Biochemist: The target is the bacterial peptidoglycan-associated lipoprotein, Pal: MGTVYFPFNASDLTEEARATLAQNADYLARRPDTKVQIEGHCDNRGSTEYNLALGERRALSVKAYLVKLGVAPDRMEVISYGEERPADPDQSEEAFARNRRAEFKPLSP

The starting minibinder is: DEDEDEDEDEDENTWILLRVLNAAGEVIRQYMLTPRTARKFRRYLRANRRALFPGQPITITMEKRRLR

Predicted starting complex, target first:
């Protein structure tokens, strides 16, 4: 399942994110017993508390869109990592963009 | 040292799953945090409970997790 990315300080889904989520919804439709955890992540700009809340909003935005695409809500749980697990720890804009993301992890086989 | 040691030097694979539960025992918030941040964030949640969860009794739990 594909990772979705966010602009700075935003939890709104981009057109590219929506395209990725359509693919993820199709994957989940083909595997009806699979449950997933949606992980919200941020770059390290802002306070830890702010980024924990932003990560949560990002994961909730993703979940809400997948519900609209027909994924049952009880198949998805949300967790926020805030800024603490960067995909790229560098301090470049490219690294920040890679860190502003929501990831999918399977919860059950 | 024991696995329950609060030493700051715990390895990078040790994480804390912090959950906020409502009075019914349902999980309403989840966070995956380093041990140092989890302690600070629990203090923050407790200090700001009435503003963050108005009129709602909550329970905060913390469980150690190993991530790779």
């Amino acid at each position: 399942m594909g990772t979705v990315y966010f602009p700075f300080n935003a939890s709104d889904l981009t057109e590219e994110a929506r395209a990725t989520l359509a693919q993820n919804a199709d994957y989940l439709a083909r595997r009806p017993d699979t449950k997933v955890q949606i992980e919200g992540h941020c770059d390290n700009r802002g306070s830890t508390e702010y980024n924990l809340a932003l990560g949560e909003r990002r994961a909730l935005s993703v979940k809400a869109y997948l519900v609209k695409l027909g994924v049952a809500p009880d198949r998805m749980e949300v967790i926020s990592y805030g800024e603490e697990r960067p995909a790229d720890p560098d301090q470049s804009e490219e690294a920040f963009a890679r860190n502003r993301r929501a990831e999918f992890k399977p919860l059950s086989p | 040292d024991e696995d329950e040691d609060e030493d700051e030097d715990e390895d990078e694979n040790t994480w804390i799953l912090l959950r906020v539960l409502n009075a019914a025992g349902e999980v309403i918030r989840q966070y995956m945090l380093t041990p140092r941040t989890a302690r600070k964030f629990r203090r923050y949640l407790r200090a700001n409970r009435r503003a963050l969860f108005p009129g709602q009794p909550i329970t905060i739990t913390m469980e150690k997790r190993r991530l790779r």

Structural biologist: All the structures and effects we discuss are predictions from a model, unverified by measurement.

Biochemist: What does W15Y/L33I/F41E do to the binder?

Structural biologist: It is predicted to be severely damaging. In the starting design, our reference, Trp15 rests against Pal's Glu84 and Arg85, Leu33 against its Leu52, and Phe41 against its Glu49 and Leu52. The mutant has no reliable binding pose. A glutamate near Pal's Glu49 could be repelled, but any of the replacements may contribute.

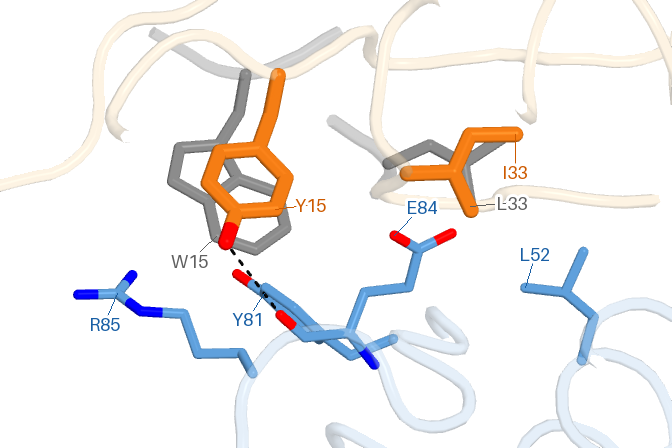
W15Y and L33I near Pal's Leu52, Tyr81, Glu84 and Arg85, with old side chains gray, new ones orange and target residues blue. Here and below, any dashes link polar atoms that lie close in one sampled model; some don't hold up in repeat predictions, and the text doesn't count them.

Biochemist: And F41A alone, in the binder's first helix?

Structural biologist: That is expected to reduce affinity. Alanine only grazes Pal's Leu52 and no longer reaches its Glu49, while the binder's Leu67 loses contact with Pal's Tyr81. The ring probably supplies useful cover for this helical patch of the target.

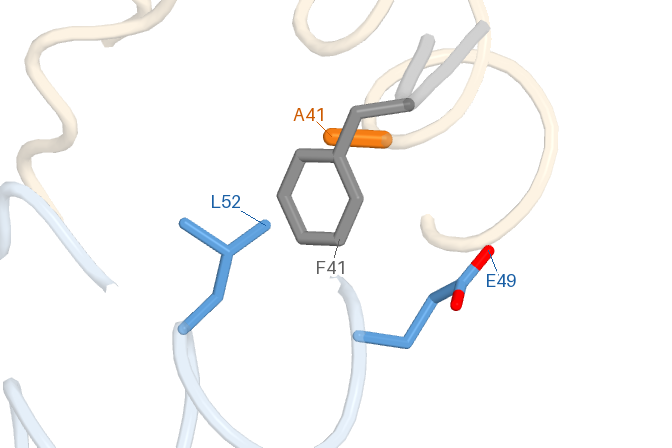
F41A beside Pal's Glu49 and Leu52.

Biochemist: How about R29L, in the binder's second strand?

Structural biologist: It is computed to be highly unfavorable. Arg29 forms a salt bridge with Pal's Glu56, and with leucine there the model cannot place the binder confidently. A bulky nonpolar group may suit that carboxylate poorly, since it offers no hydrogen bond to replace displaced water.

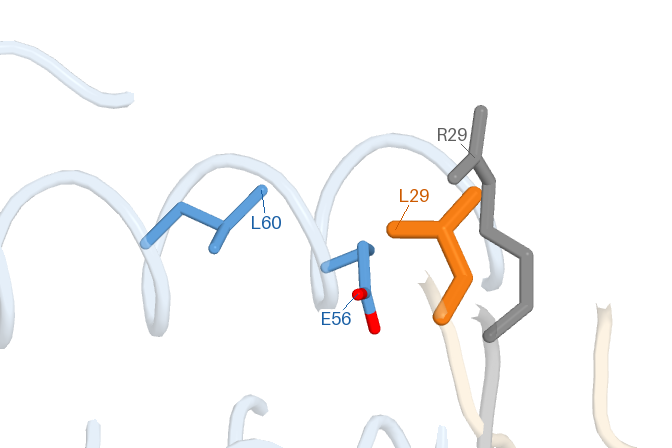
R29L with Pal's Glu56 and Leu60.

Biochemist: What happens with I28M/R29Q/L67Q?

Structural biologist: The combination is predicted to be damaging. Met28, like the isoleucine before it, hardly meets Pal's Glu56, and Gln29 lies against that glutamate without the salt bridge. In the binder's terminal loop, Gln67 hydrogen-bonds to Pal's Tyr81 and Arg85, where leucine simply packed. New hydrogen bonds need not mean a net gain, though these effects cannot be separated.

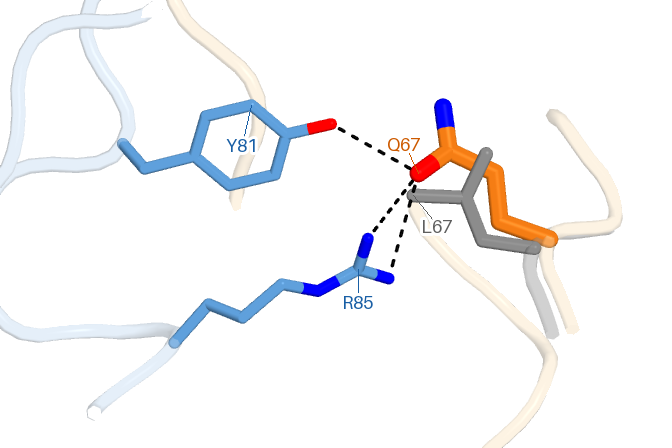
L67Q next to Pal's Tyr81 and Arg85.

Biochemist: And L17D/L33F?

Structural biologist: Affinity is expected to fall sharply, and no dependable pose emerges. In the reference, Leu17 on the first strand brushes Pal's Ile79, and Leu33 contacts its Leu52. Aspartate could put a charge in nonpolar surroundings, or phenylalanine could crowd the leucine pairing.

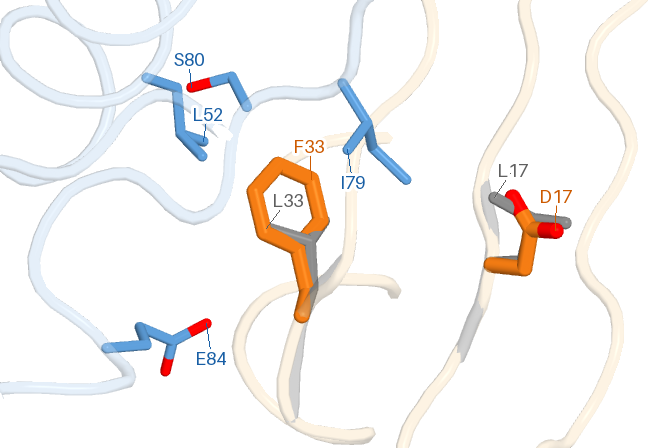
L17D/L33F laid onto the reference pose, with Pal's Leu52, Ile79, Ser80 and Glu84.

Biochemist: What does R29A give?

Structural biologist: It is computed to be unfavorable, though less so than leucine. The salt bridge disappears and alanine scarcely reaches Pal's Glu56, but the binder's Tyr31 now lies against that residue. A small side chain perhaps leaves room for partial compensation.

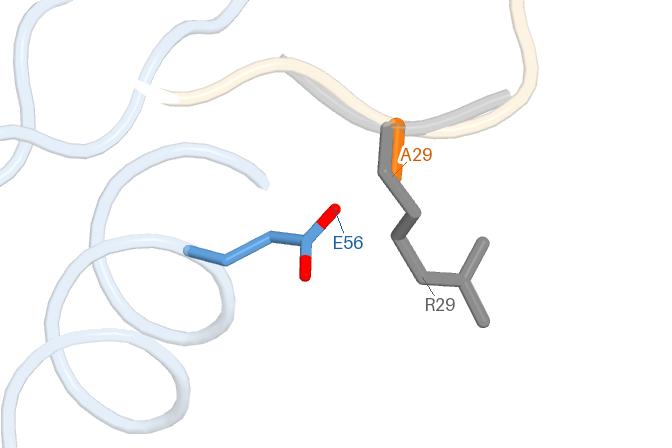
R29A opposite Pal's Glu56.

Biochemist: How does Y31W/L33H/Y44F fare?

Structural biologist: It is predicted to be very damaging, leaving the binding mode uncertain. The reference sets Tyr31 against Pal's Leu52 and Ser80, Leu33 against the same leucine, and Tyr44 against Pal's Glu49. Introducing a larger ring and a polar histidine around Leu52 may spoil the fit, although the lost hydroxyl at binder position 44 could also matter.

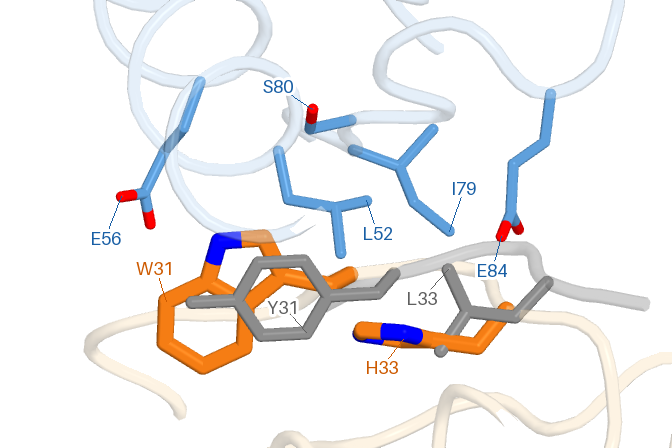
Y31W and L33H among Pal's Leu52, Glu56, Ile79, Ser80 and Glu84.

Biochemist: What about Q30R, in the second strand?

Structural biologist: This replacement is expected to enhance affinity. Gln30 hydrogen-bonds to Pal's Glu77 and to the backbone of its Val78. Arginine gives up the Val78 bond but lies along Glu77 and forms a salt bridge with it, while keeping the contact with Pal's Ile79 and the backbone pairing with its Ser80. The complementary charge probably explains the gain. This mutant becomes the reference.

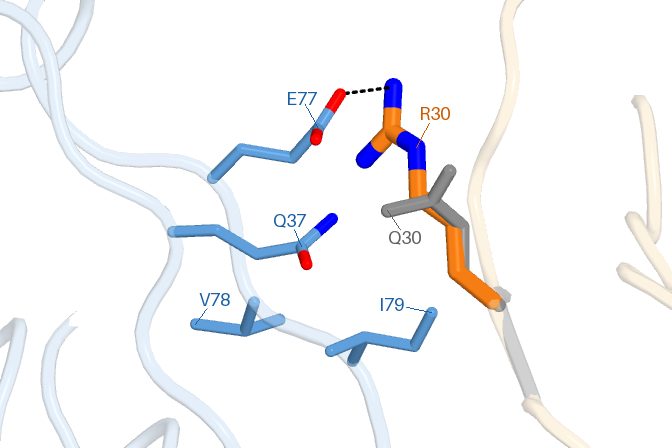
Q30R with Pal's Gln37, Glu77, Val78 and Ile79.

Biochemist: From there, what does R30S/M32T do?

Structural biologist: It is computed to be strongly unfavorable, with no trustworthy pose. Serine is too short and neutral to reproduce the salt bridge to Pal's Glu77. Threonine replaces Met32, which spans Pal's Ile79 and Tyr81. Both binder positions pair with the backbone of Pal's Ser80, so shortening their side chains may leave that pairing unsupported.

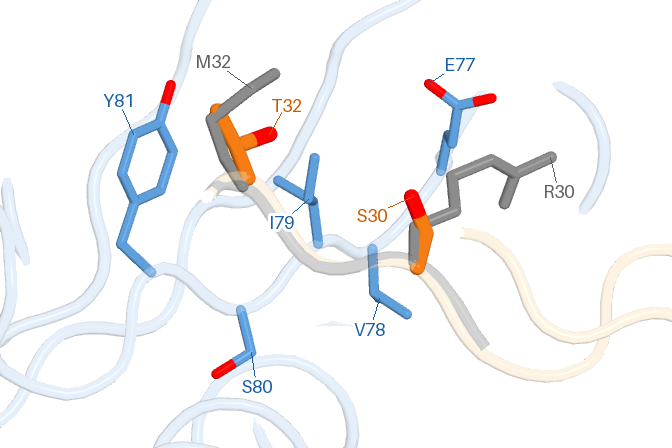
R30S/M32T laid onto the reference pose, along Pal's Glu77 through Tyr81.

Biochemist: And M32L by itself?

Structural biologist: It too is expected to reduce affinity greatly, and the model finds no convincing complex. Leucine is hydrophobic like methionine, but it is branched and less adaptable. Fitting against Pal's Ile79 and Tyr81 may take a slender, flexible chain.

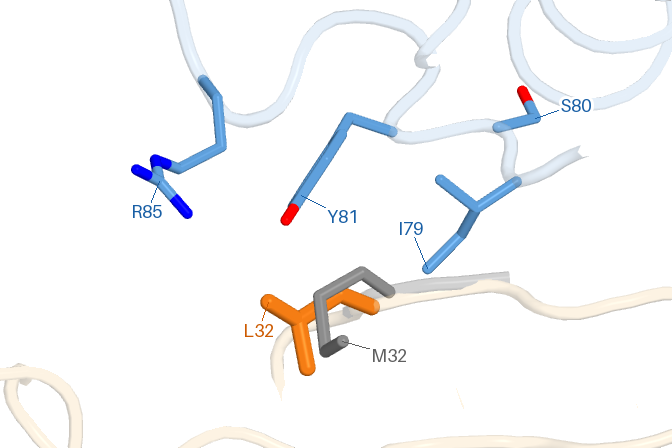
M32L near Pal's Ile79, Ser80, Tyr81 and Arg85.

Biochemist: What is the effect of L67I?

Structural biologist: It is predicted to be tolerated, with essentially no change. Isoleucine makes only glancing contact with Pal's Tyr81 and Arg85, where leucine sits more closely, so tight packing here seems dispensable. The reference keeps Leu67.

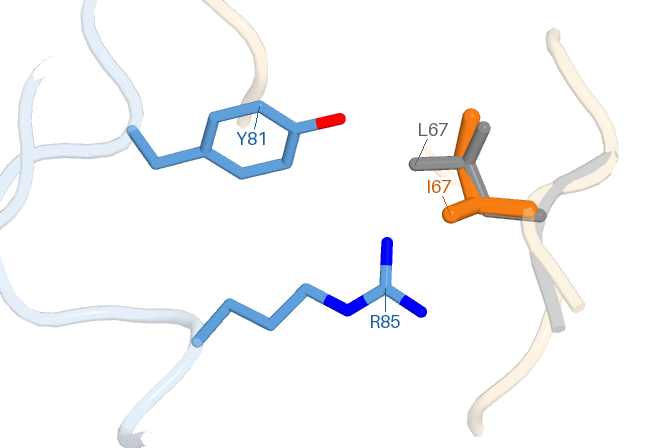
L67I beside Pal's Tyr81 and Arg85.

Biochemist: How does M32Y do?

Structural biologist: Tyrosine is computed to be very unfavorable, again without a credible pose. Its rigid ring may not fit where methionine meets Pal's Ile79 and Tyr81. Together with the leucine result, this suggests that shape matters here beyond hydrophobicity.

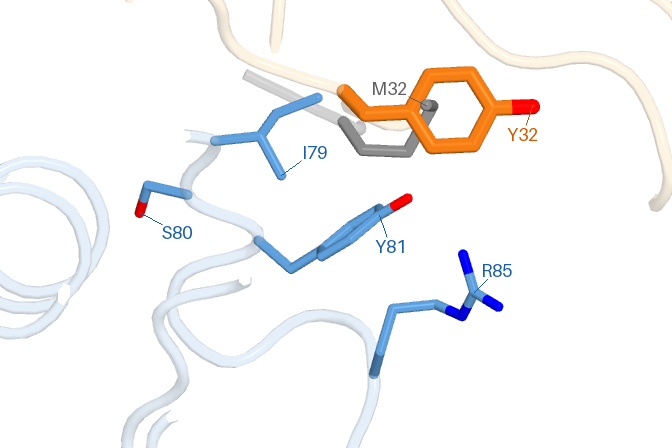
M32Y with Pal's Ile79, Ser80, Tyr81 and Arg85.

Biochemist: And W15R/F41Y/L67F?

Structural biologist: That set is predicted to be severely damaging. Arg15 keeps only a faint contact with Pal's Glu84, whereas tryptophan covers both Glu84 and Arg85. Phe67 has no stable target contact, and the binder's Arg68 loses its backbone hydrogen bond to Pal's Arg85. Tyr41 still meets Pal's Glu49 and Leu52, and the binder's Tyr31 gains contact with its Glu56. The losses cluster around Pal's loop, which is the likelier source of trouble.

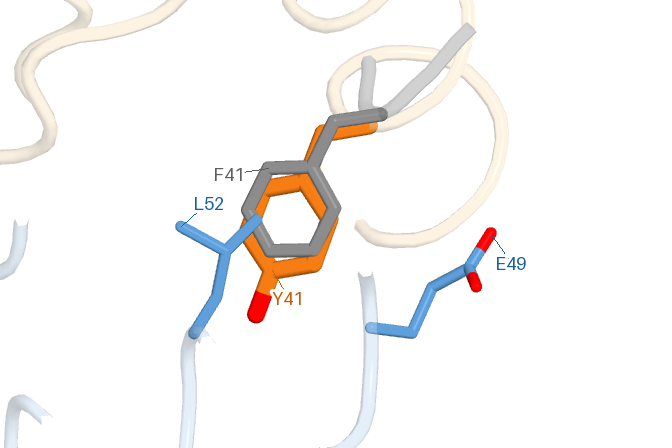
F41Y against Pal's Glu49 and Leu52.

Biochemist: What comes of R29S/M32I/T37A?

Structural biologist: A large drop in affinity is expected, and the binder's placement becomes unreliable. The mutant removes Arg29's salt bridge to Pal's Glu56 and the hydroxyl through which Thr37, in the first helix, bonds to Pal's Glu84. It also puts a branched residue at binder position 32. The earlier methionine results make that last change a suspect, without isolating it.

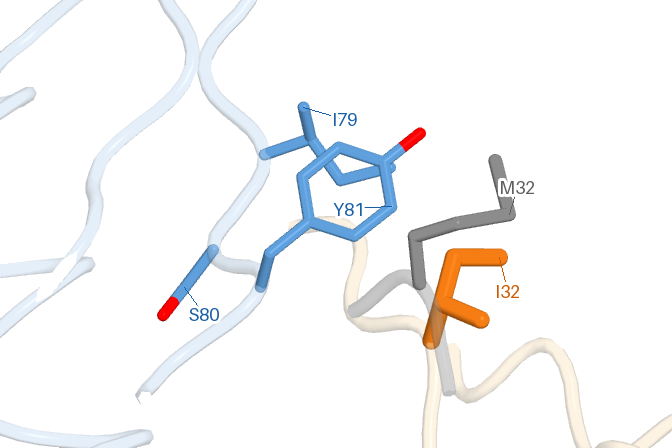
M32I near Pal's Ile79, Ser80 and Tyr81.

Biochemist: What about L21R/F41Y/R68Q?

Structural biologist: This mutant is predicted to be advantageous, and becomes the reference. Binder position 21, in the first strand, has no lasting target contact before or after. Tyr41 keeps phenylalanine's contacts with Pal's Glu49 and Leu52, and Gln68 keeps the backbone hydrogen bond to its Arg85. The contacts do not explain the gain, and no single replacement can take the credit.

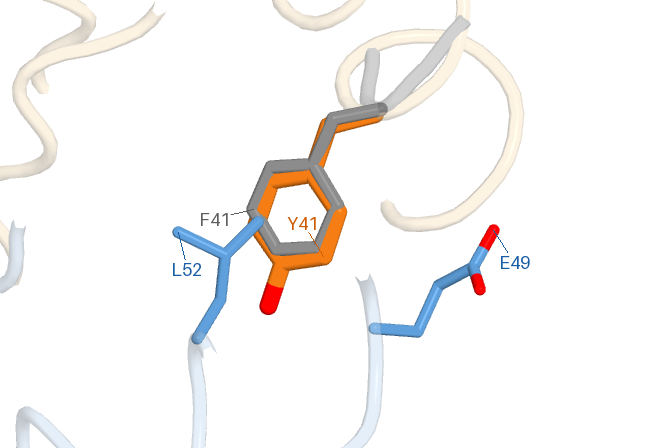
F41Y alongside Pal's Glu49 and Leu52.

Biochemist: And R29S/T34K on that background?

Structural biologist: The pair is computed to be favorable and is carried forward. Ser29 trades the salt bridge for a hydrogen bond to Pal's Glu56, and the binder's Tyr31 now both contacts and hydrogen-bonds to that glutamate. In the loop after the second strand, Lys34 loses threonine's side-chain hydrogen bond to Pal's Glu84 but keeps the backbone bond and the packing. Its charge may suit that acidic neighbor, although no salt bridge appears. Either replacement could drive the gain, but Arg29 is evidently replaceable in this setting.

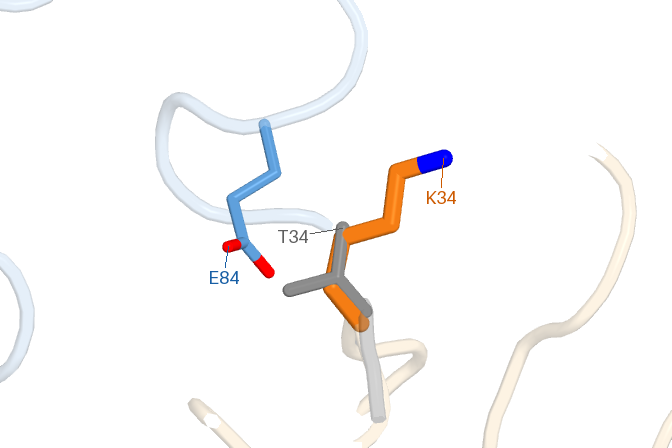
T34K beside Pal's Glu84.

Biochemist: Which design is best overall?

Structural biologist: This last one, carrying L21R/R29S/Q30R/T34K/F41Y/R68Q. It has a confidently modelled interface and is expected to bind far better than the starting design. Its sequence is: DEDEDEDEDEDENTWILLRVRNAAGEVISRYMLKPRTARKYRRYLRANRRALFPGQPITITMEKRRLQ

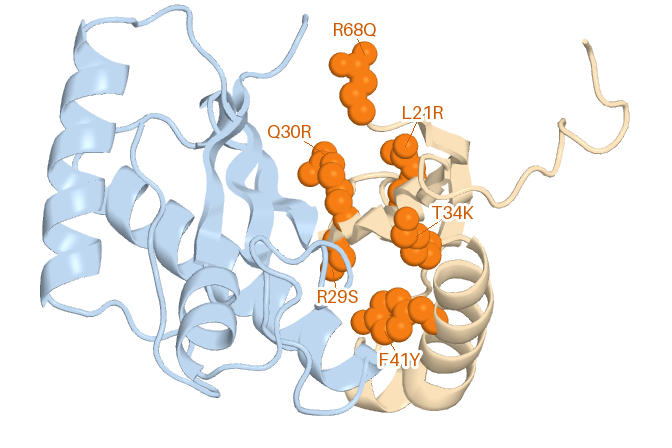
The final complex, with Pal pale blue, the binder pale orange and side chains that differ from the start as orange spheres.

Biochemist: So what does Pal want from a binder?

Structural biologist: The predictions favor a strand that pairs with Pal's Ser80 through the backbone of binder positions 30 and 32. Position 30 does best with arginine, which reaches Pal's Glu77, and position 32 with methionine, lying against its Ile79 and Tyr81. Leucine or tyrosine in place of that methionine is strongly disfavored.

Around Pal's Leu52 and Glu49, the favored binder residues are Tyr31, Leu33, Tyr44 and an aromatic ring at 41, where alanine falls short. Pal's Glu56 appears to want polar partners, either Arg29 or the hydroxyls of Ser29 and Tyr31, so avoid leucine or alanine at binder position 29.

At Pal's loop containing Glu84 and Arg85, the best design uses Trp15 for packing, Thr37 for a side-chain hydrogen bond, and Lys34 and Gln68 for backbone bonds, while position 67 accepts leucine or isoleucine. Every mutant altering the binder's Trp15, Leu33 or Thr37 is predicted to fare much worse, so keeping them is prudent, though none is changed on its own.